User: The target is the head decoration protein from Fusobacterium.

Target sequence: MSNNVKFTNQEKQIFYGNYPLISEALVVKTAVKEGDVIGVDTSGNYGKYDEVTYTTPYAIAYEAGEVDKSCSCILTAYLMESFVLLPETADKKLKLKQELRKISLFLK

Starting antibody Fv: VH: QVQLVESGAEVKKPGSSVKVSCKASGGSSGLRRVSWVRQAPGRGLEWMGRFDFILGTTNYAQNFPGRVTITADKSTSTVYMELRSLTSDDTAVYYCAREYYRGRFDVWGQGTMVTVSS VL: AIRMTQSPSTLSASVGDRVTITCRASQTIENDLAWYQQKPGKAPKLLIYDASKLQSGVPSRFSGSGSGTEFTLTISSLQPDDFATYYCQQYYLGPPYTFGQGTRLEIK

Folding the sequences together gives this model.
Amino acid sequence: MSNNVKFTNQEKQIFYGNYPLISEALVVKTAVKEGDVIGVDTSGNYGKYDEVTYTTPYAIAYEAGEVDKSCSCILTAYLMESFVLLPETADKKLKLKQELRKISLFLK
Amino acid sequence: QVQLVESGAEVKKPGSSVKVSCKASGGSSGLRRVSWVRQAPGRGLEWMGRFDFILGTTNYAQNFPGRVTITADKSTSTVYMELRSLTSDDTAVYYCAREYYRGRFDVWGQGTMVTVSS
Amino acid sequence: AIRMTQSPSTLSASVGDRVTITCRASQTIENDLAWYQQKPGKAPKLLIYDASKLQSGVPSRFSGSGSGTEFTLTISSLQPDDFATYYCQQYYLGPPYTFGQGTRLEIK
């Protein structure tokens, strides 16, 4: 798959630069929307990131995923922040962005 | 600015197949996904499926089991929709539409009329 | 599949009227709803996305509201150019996408 698609400034972009795009199909235990942060629980299961069960950020959903179905997820990239569904609370948003940066998901 | 230009109208016999093309023009590479949506005369809109240029994957509506194939040629920015085993119920205008953001069809082709008659 | 039902099927109105078209989903779709305008012989045109957000280039007399299962499209002061058929469309959790059956807005 080509990860080097260029876009004009008149259209919102998913990627802001050329970081190696690594993607993986993940089986999710919760329904997820495009742009959701994917977290991992203590048993290694994937689901929508939250502060209770799927507390370790892992990836960004590239597409929607149904419970117990595979969905394509972005593991590493230079992503536009507007693509990612981040918490509305400023403190939670900042904390999550810092965690994502640790796993090479760079939001701008 | 992205523009989508579809192939010309088709007249087909029942049992045959049709392949409609949709070429992105205007110079910029603003495609992420292209969906196909059809509309029978005097009827509503029916989503058929889509192609994703980033991942090379497809999704299909359940209403066309085994009858639709969507392919693309990345070098020409062209998407193709092939519908097989045509019946008169497949008479419709077939649109391609860009889906950069999930579920937003913000750029549409002009439509391709496919008429199925004996 | 998520069924989308529009009402009314046909609406007669005069230039200058305020008109409202409704759309009901068979299950919650949160705010994942778009509205399209279609004139005879033309492709649909995107008006509203995410239930209430106005697409670039669309006149401000168009507005959308609602969430969950009930949604409305409002035209605050009907213009001659607005006589068309209007469709709602859901995109909850990605494909498959479904459209309402349409509302034809006619001159009275």

Every structure and binding outcome here comes from prediction, with nothing measured.

The first variant combines H:S29G and H:G56Q (H: is the heavy chain, L: the light, target residues are unprefixed, and each chain is numbered sequentially). What happens?

Reply: Neither H:S29 in CDR-H1 nor H:G56 in CDR-H2 has a steady target contact. The variant scores about level with the starting design, which remains the template, our best design so far. H:G29 grazes Q13, H:Q56 finds no lasting partner, and H:Y100 gains a hydrogen bond to the Q13 backbone without evident benefit.

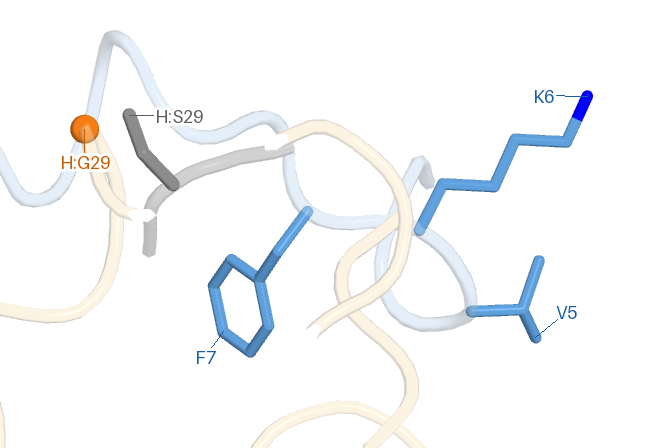
H:S29G is shown near V5, K6 and F7, with the old side chain gray, the new orange and target residues blue. Dashes in these pictures mark polar contacts in a single prediction; the discussion ignores those that don't recur across predictions.

User: What about H:L55F with H:Y101F?

Reply: H:L55 in CDR-H2 rests against Y62, while H:Y101 in CDR-H3 lies against K12 and hydrogen-bonds to its backbone. The pair is expected to help, and both swaps enter the template. In a shifted pose, H:F55 contacts S23, Y62 and S72, while H:F101 only brushes E34 and S82. H:R33 and H:Y100 gain hydrogen bonds to the backbones of Y62 and Q13, respectively, and H:R98 loses its salt bridge to E11. Broader packing by H:F55 may contribute, but neither swap is tested alone.

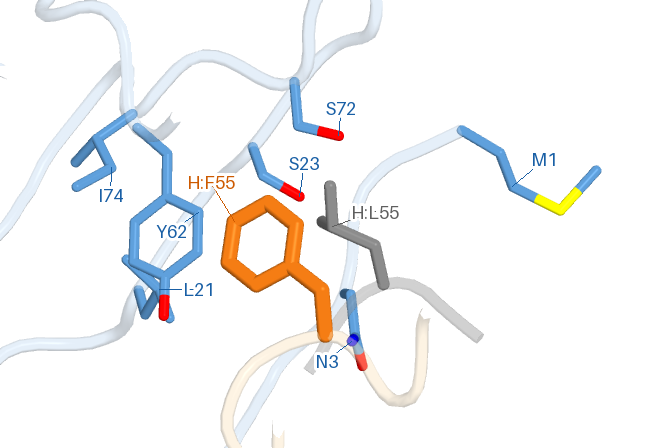
H:L55F is shown with target residues including L21, S23, Y62 and S72.

User: How does H:R33W fare?

Reply: H:R33 in CDR-H1 forms a salt bridge with E34 and a hydrogen bond to the Y62 backbone. This variant is inferior by the score, so arginine stays. Tryptophan leans on Y62 but makes neither polar contact, and the pose moves. H:R50 pairs with E63 and H:F101 meets K12, while contacts with S72, Q13 and E34 disappear elsewhere. The large double ring may be hard to accommodate here.

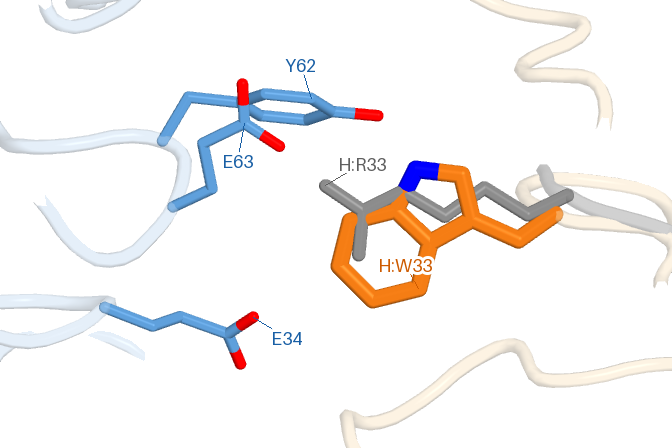
H:R33W is shown beside E34, Y62 and E63, with the old binder laid onto the new pose.

User: And H:S29F?

Reply: In this template, H:S29 just grazes Q10. The swap is expected to make little difference and is not kept. Phenylalanine only skims Q13, probably burying too little surface to matter.

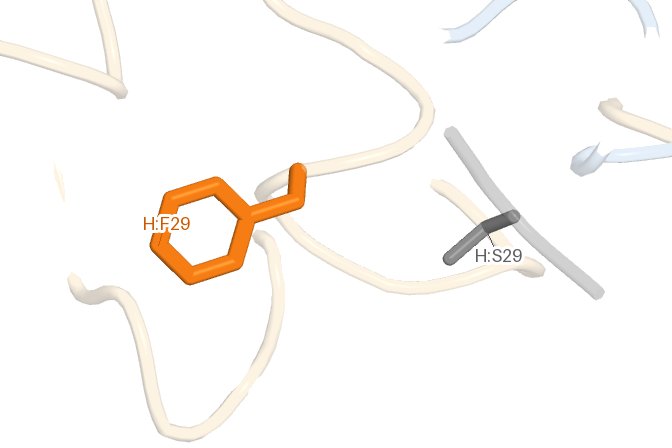
H:S29F is shown with the old binder laid onto the new pose and no target residue close enough to draw.

User: What does L:Y92Q do?

Reply: L:Y92 in CDR-L3 lightly touches K33. The score is about the same, leaving the template unchanged. Glutamine keeps that faint contact, while H:R102 settles against K33 and H:F55 leaves S72. The tyrosine ring seems to contribute little in this pose.

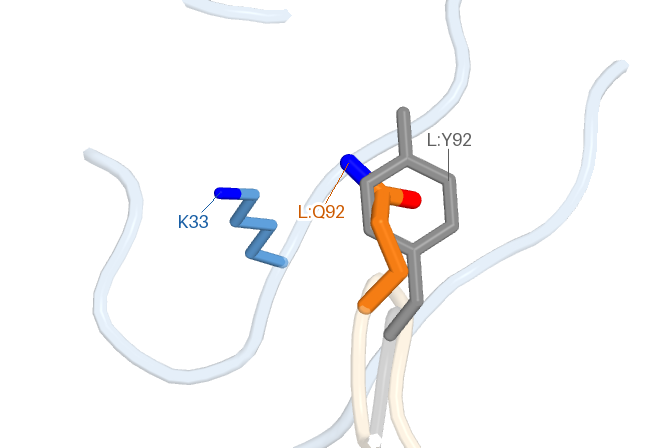
L:Y92Q is shown next to K33.

User: What happens with H:D52A?

Reply: H:D52 in CDR-H2 sits against Y62 and hydrogen-bonds to it. The swap is expected to hurt greatly, and the template keeps aspartate. No reliable pose emerges, so new contacts cannot be described. Alanine lacks the carboxylate that can accept a hydrogen bond from a tyrosine hydroxyl, which suggests that this bond helps position the antibody.

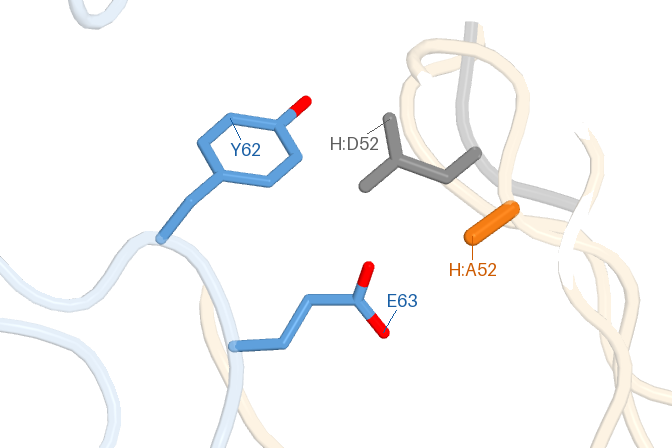
H:D52A is shown with Y62 and E63.

User: How about H:L31Y?

Reply: H:L31 in CDR-H1 brushes Q10 and E11. The variant is roughly equal by the score and is set aside. Tyrosine makes no consistent target contact, although H:R102 gains one with K33. This position appears peripheral.

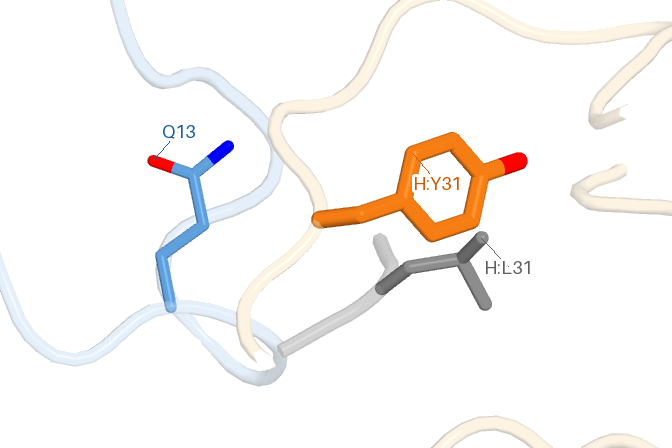
H:L31Y is shown near Q13.

User: What comes of H:T57K?

Reply: H:T57 in CDR-H2 has no stable partner on the target. The swap is expected to be neutral, so threonine stays. Lysine does form a salt bridge with E63, but the cost of shedding water and restraining a flexible side chain may cancel the attraction.

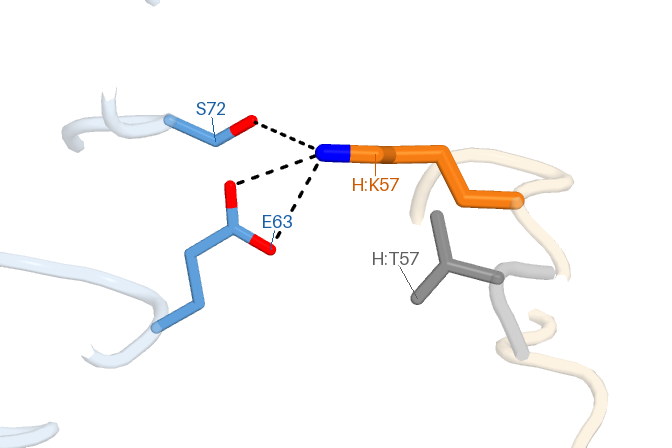
H:T57K is shown with E63 and S72.

User: And H:G30N together with L:E30D?

Reply: H:G30 in CDR-H1 shares a backbone-to-backbone hydrogen bond with Q10, and L:E30 in CDR-L1 forms a salt bridge with K33. The pair scores much like the template, and neither swap is kept. H:N30 rests against F7 instead, while L:D30 preserves the salt bridge. Either acid apparently reaches K33.

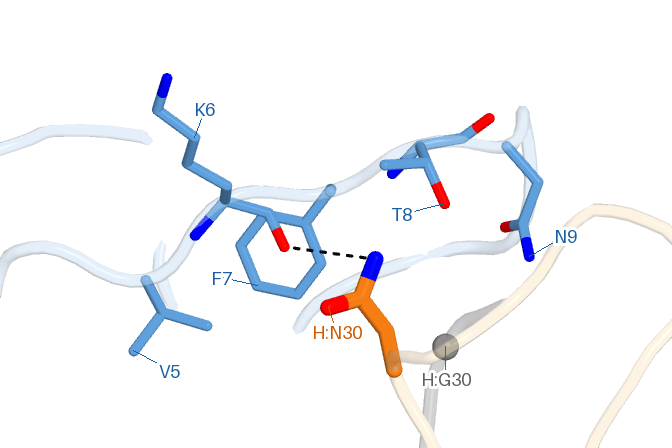
H:G30N is shown beside the stretch from V5 to N9, with the old binder laid onto the new pose.

User: What about L:L93Y?

Reply: L:L93 in CDR-L3 makes only glancing contact with A31, V32, K33 and A64. The variant is superior by the score and becomes the template. Tyrosine now packs against those same residues. Its longer, flat side chain probably covers a loop surface that leucine hardly reaches.

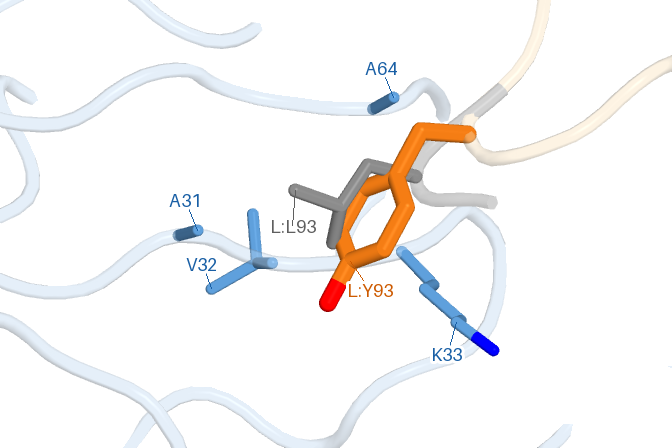
L:L93Y is shown among A31, V32, K33 and A64.

User: How does H:S29F do on this template?

Reply: Here H:S29 has no steady contact. The swap is expected neither to help nor to hurt, and serine remains. The ring merely brushes E11 and Q13, apparently finding no pocket along this polar loop.

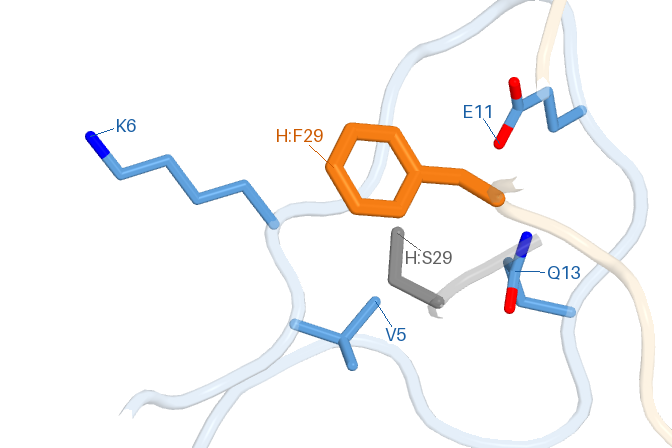
H:S29F is shown with V5, K6, E11 and Q13.

User: And H:G30S?

Reply: H:G30 now lacks a lasting target contact. The score hardly moves, and the template stands. Serine finds no partner either, so its hydroxyl likely adds nothing to the interface.

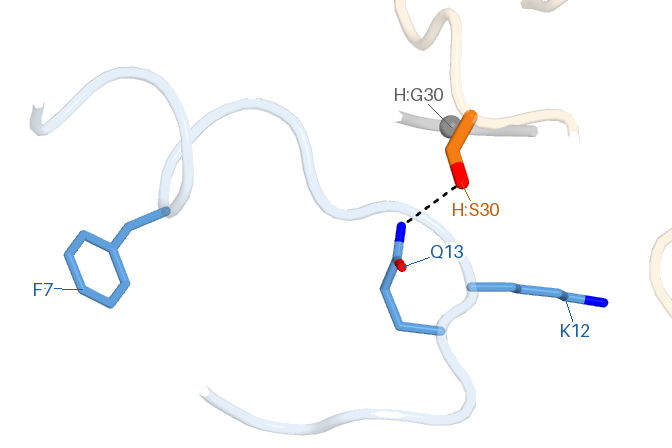
H:G30S is shown near F7, K12 and Q13.

User: What does H:R33Y do?

Reply: H:R33 still pairs with E34 and hydrogen-bonds to the Y62 backbone. This variant is far superior by the score and becomes the template. Tyrosine itself only grazes Q13, E34, Y62 and E63, but the pose shifts. H:F55 trades S23 and S72 for L21, H:I54 leaves Y62, and the H:E99 backbone hydrogen-bonds to Q13, although its acid approaches the like-charged E34.

Tyrosine's own contacts do not explain so large a gain. It may permit a better overall fit that neither arginine nor the bulkier tryptophan allows.

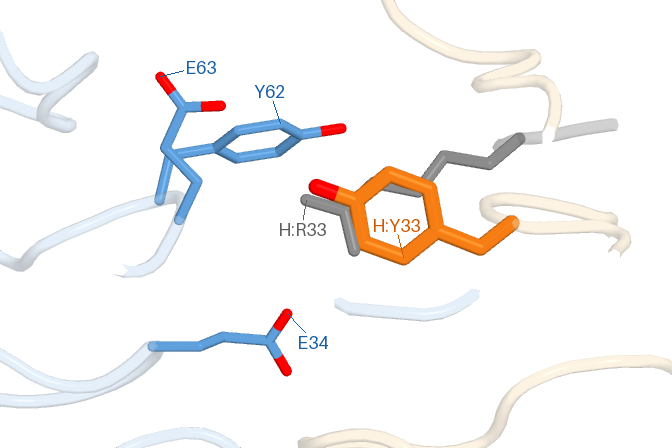
H:R33Y is shown beside E34, Y62 and E63.

User: How about H:I54K with H:F101N?

Reply: H:I54 in CDR-H2 now nestles against F7 and F15, and H:F101 against Q13, I14, S82 and F83. The pair is expected to hurt badly and is dropped. The prediction yields no dependable pose. Both swaps put polar groups against largely hydrophobic surfaces, a plausible cause, though the blame cannot be divided between them.

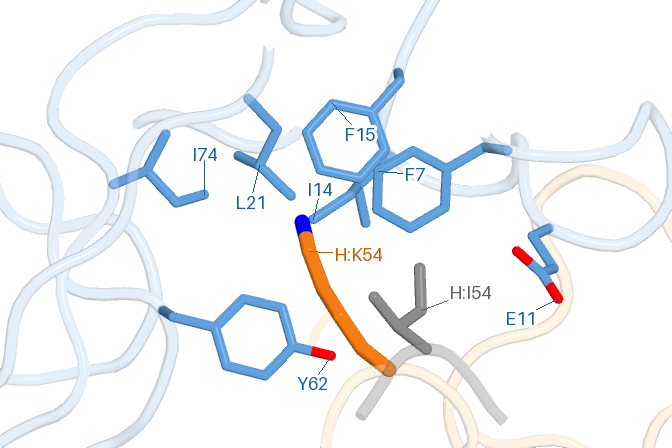
H:I54K is shown near residues including F7, I14, F15 and L21, with the variant laid onto the earlier pose.

User: What happens with H:G30S on the current template?

Reply: H:G30 lightly touches the stretch from N9 to Q13. The result is a near tie by the score, so glycine stays. Serine grazes only Q13, consistent with a tolerant position at the rim.

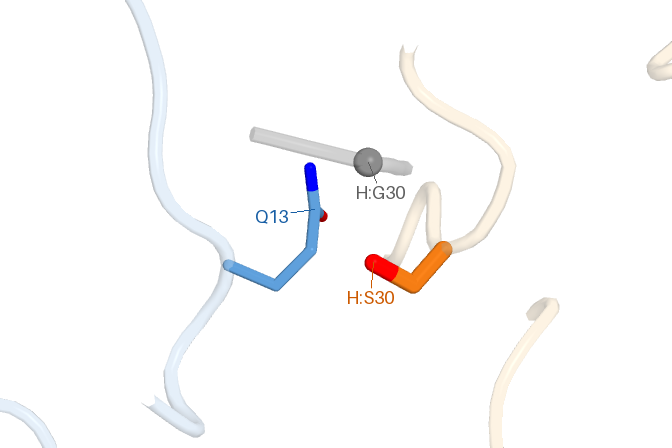
H:G30S is shown near Q13, with the old binder laid onto the new pose.

User: And H:I54W with H:E99N?

Reply: H:I54 contacts F7 and F15, while H:E99 in CDR-H3 bonds to Q13 through its backbone and lies near E34. The variant is far inferior by the score, and the template is unchanged. H:W54 lies against E11, I14 and Y62 instead, and H:N99 has no steady contact. H:Y33 gains packing and a hydrogen bond with E34, but H:R32 leaves I14, and both H:R32 and H:D52 lose hydrogen bonds to Y62.

Disruption around Y62 may outweigh any relief of charge repulsion. Tryptophan's bulk is one possible cause, but either swap could be responsible.

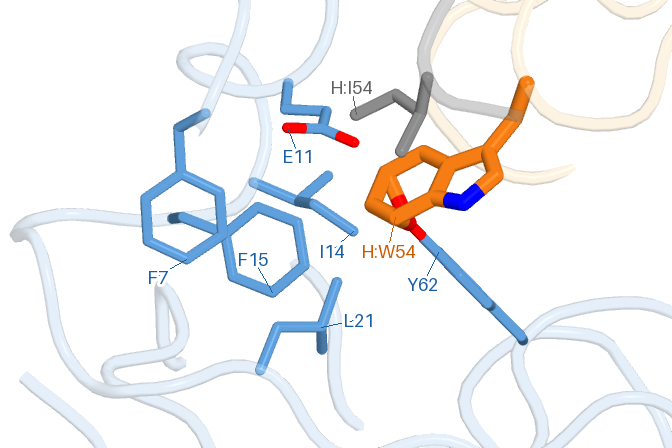
H:I54W is shown with F7, E11, I14, F15, L21 and Y62.

User: What about L:Y93Q?

Reply: L:Y93 lies across A31, V32 and K33. The swap is expected to hurt substantially, so tyrosine stays. Glutamine scarcely reaches A64, while H:D52 loses its hold on Y62 and H:F55 leaves L21. Since leucine also trails tyrosine here, the ring's broad packing probably matters, and it may steady the heavy chain's placement too.

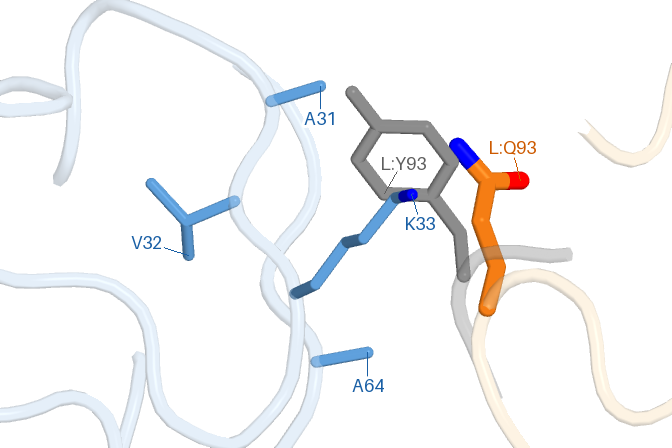
L:Y93Q is shown with A31, V32, K33 and A64.

User: Which design is best overall, and what does this target want from a binder?

Reply: The best carries H:R33Y, H:L55F, H:Y101F and L:L93Y. It is far superior to the start by the score, with a confidently predicted interface.

Final sequence: VH: QVQLVESGAEVKKPGSSVKVSCKASGGSSGLRYVSWVRQAPGRGLEWMGRFDFIFGTTNYAQNFPGRVTITADKSTSTVYMELRSLTSDDTAVYYCAREYFRGRFDVWGQGTMVTVSS VL: AIRMTQSPSTLSASVGDRVTITCRASQTIENDLAWYQQKPGKAPKLLIYDASKLQSGVPSRFSGSGSGTEFTLTISSLQPDDFATYYCQQYYYGPPYTFGQGTRLEIK

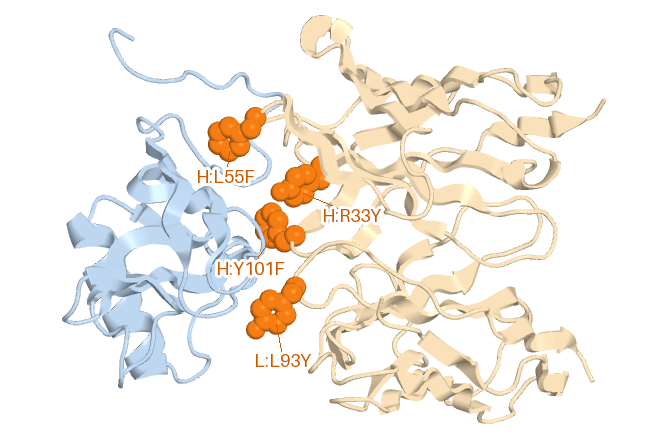
The final complex shows the target in pale blue, the binder in pale orange and the side chains that differ from the start as orange spheres.

The predictions favor polar anchors flanked by hydrophobic packing. At Y62, they favor aspartate at H:52, whose hydrogen bond is joined by those of H:R32, which also pairs with E34. The acids L:E30 and L:D32 meet K33, and H:R102 hydrogen-bonds to the backbones of E34, S82 and F83. The roles of H:R32, H:R102 and L:D32 rest on modelled contacts alone, since no swap tests them.

Around these anchors, the favored side chains are isoleucine at H:54 against F7 and F15, phenylalanine at H:55 against L21 and Y62, and phenylalanine at H:101 against I14 and F83, though that evidence comes from paired swaps. Single swaps support tyrosine at L:93, covering A31 to K33, and at H:33, where it seems to act through the pose.

The predictions disfavor alanine at H:52, tryptophan at H:33, glutamine at L:93, and the pairs H:I54K with H:F101N and H:I54W with H:E99N. The swaps tried at H:29, H:30, H:31, H:56, H:57, L:30 and L:92 change little, even when one adds a salt bridge. Overall, the predictions favor preserving the hydrogen bonds to Y62 and covering the nonpolar patches with side chains of fitting size.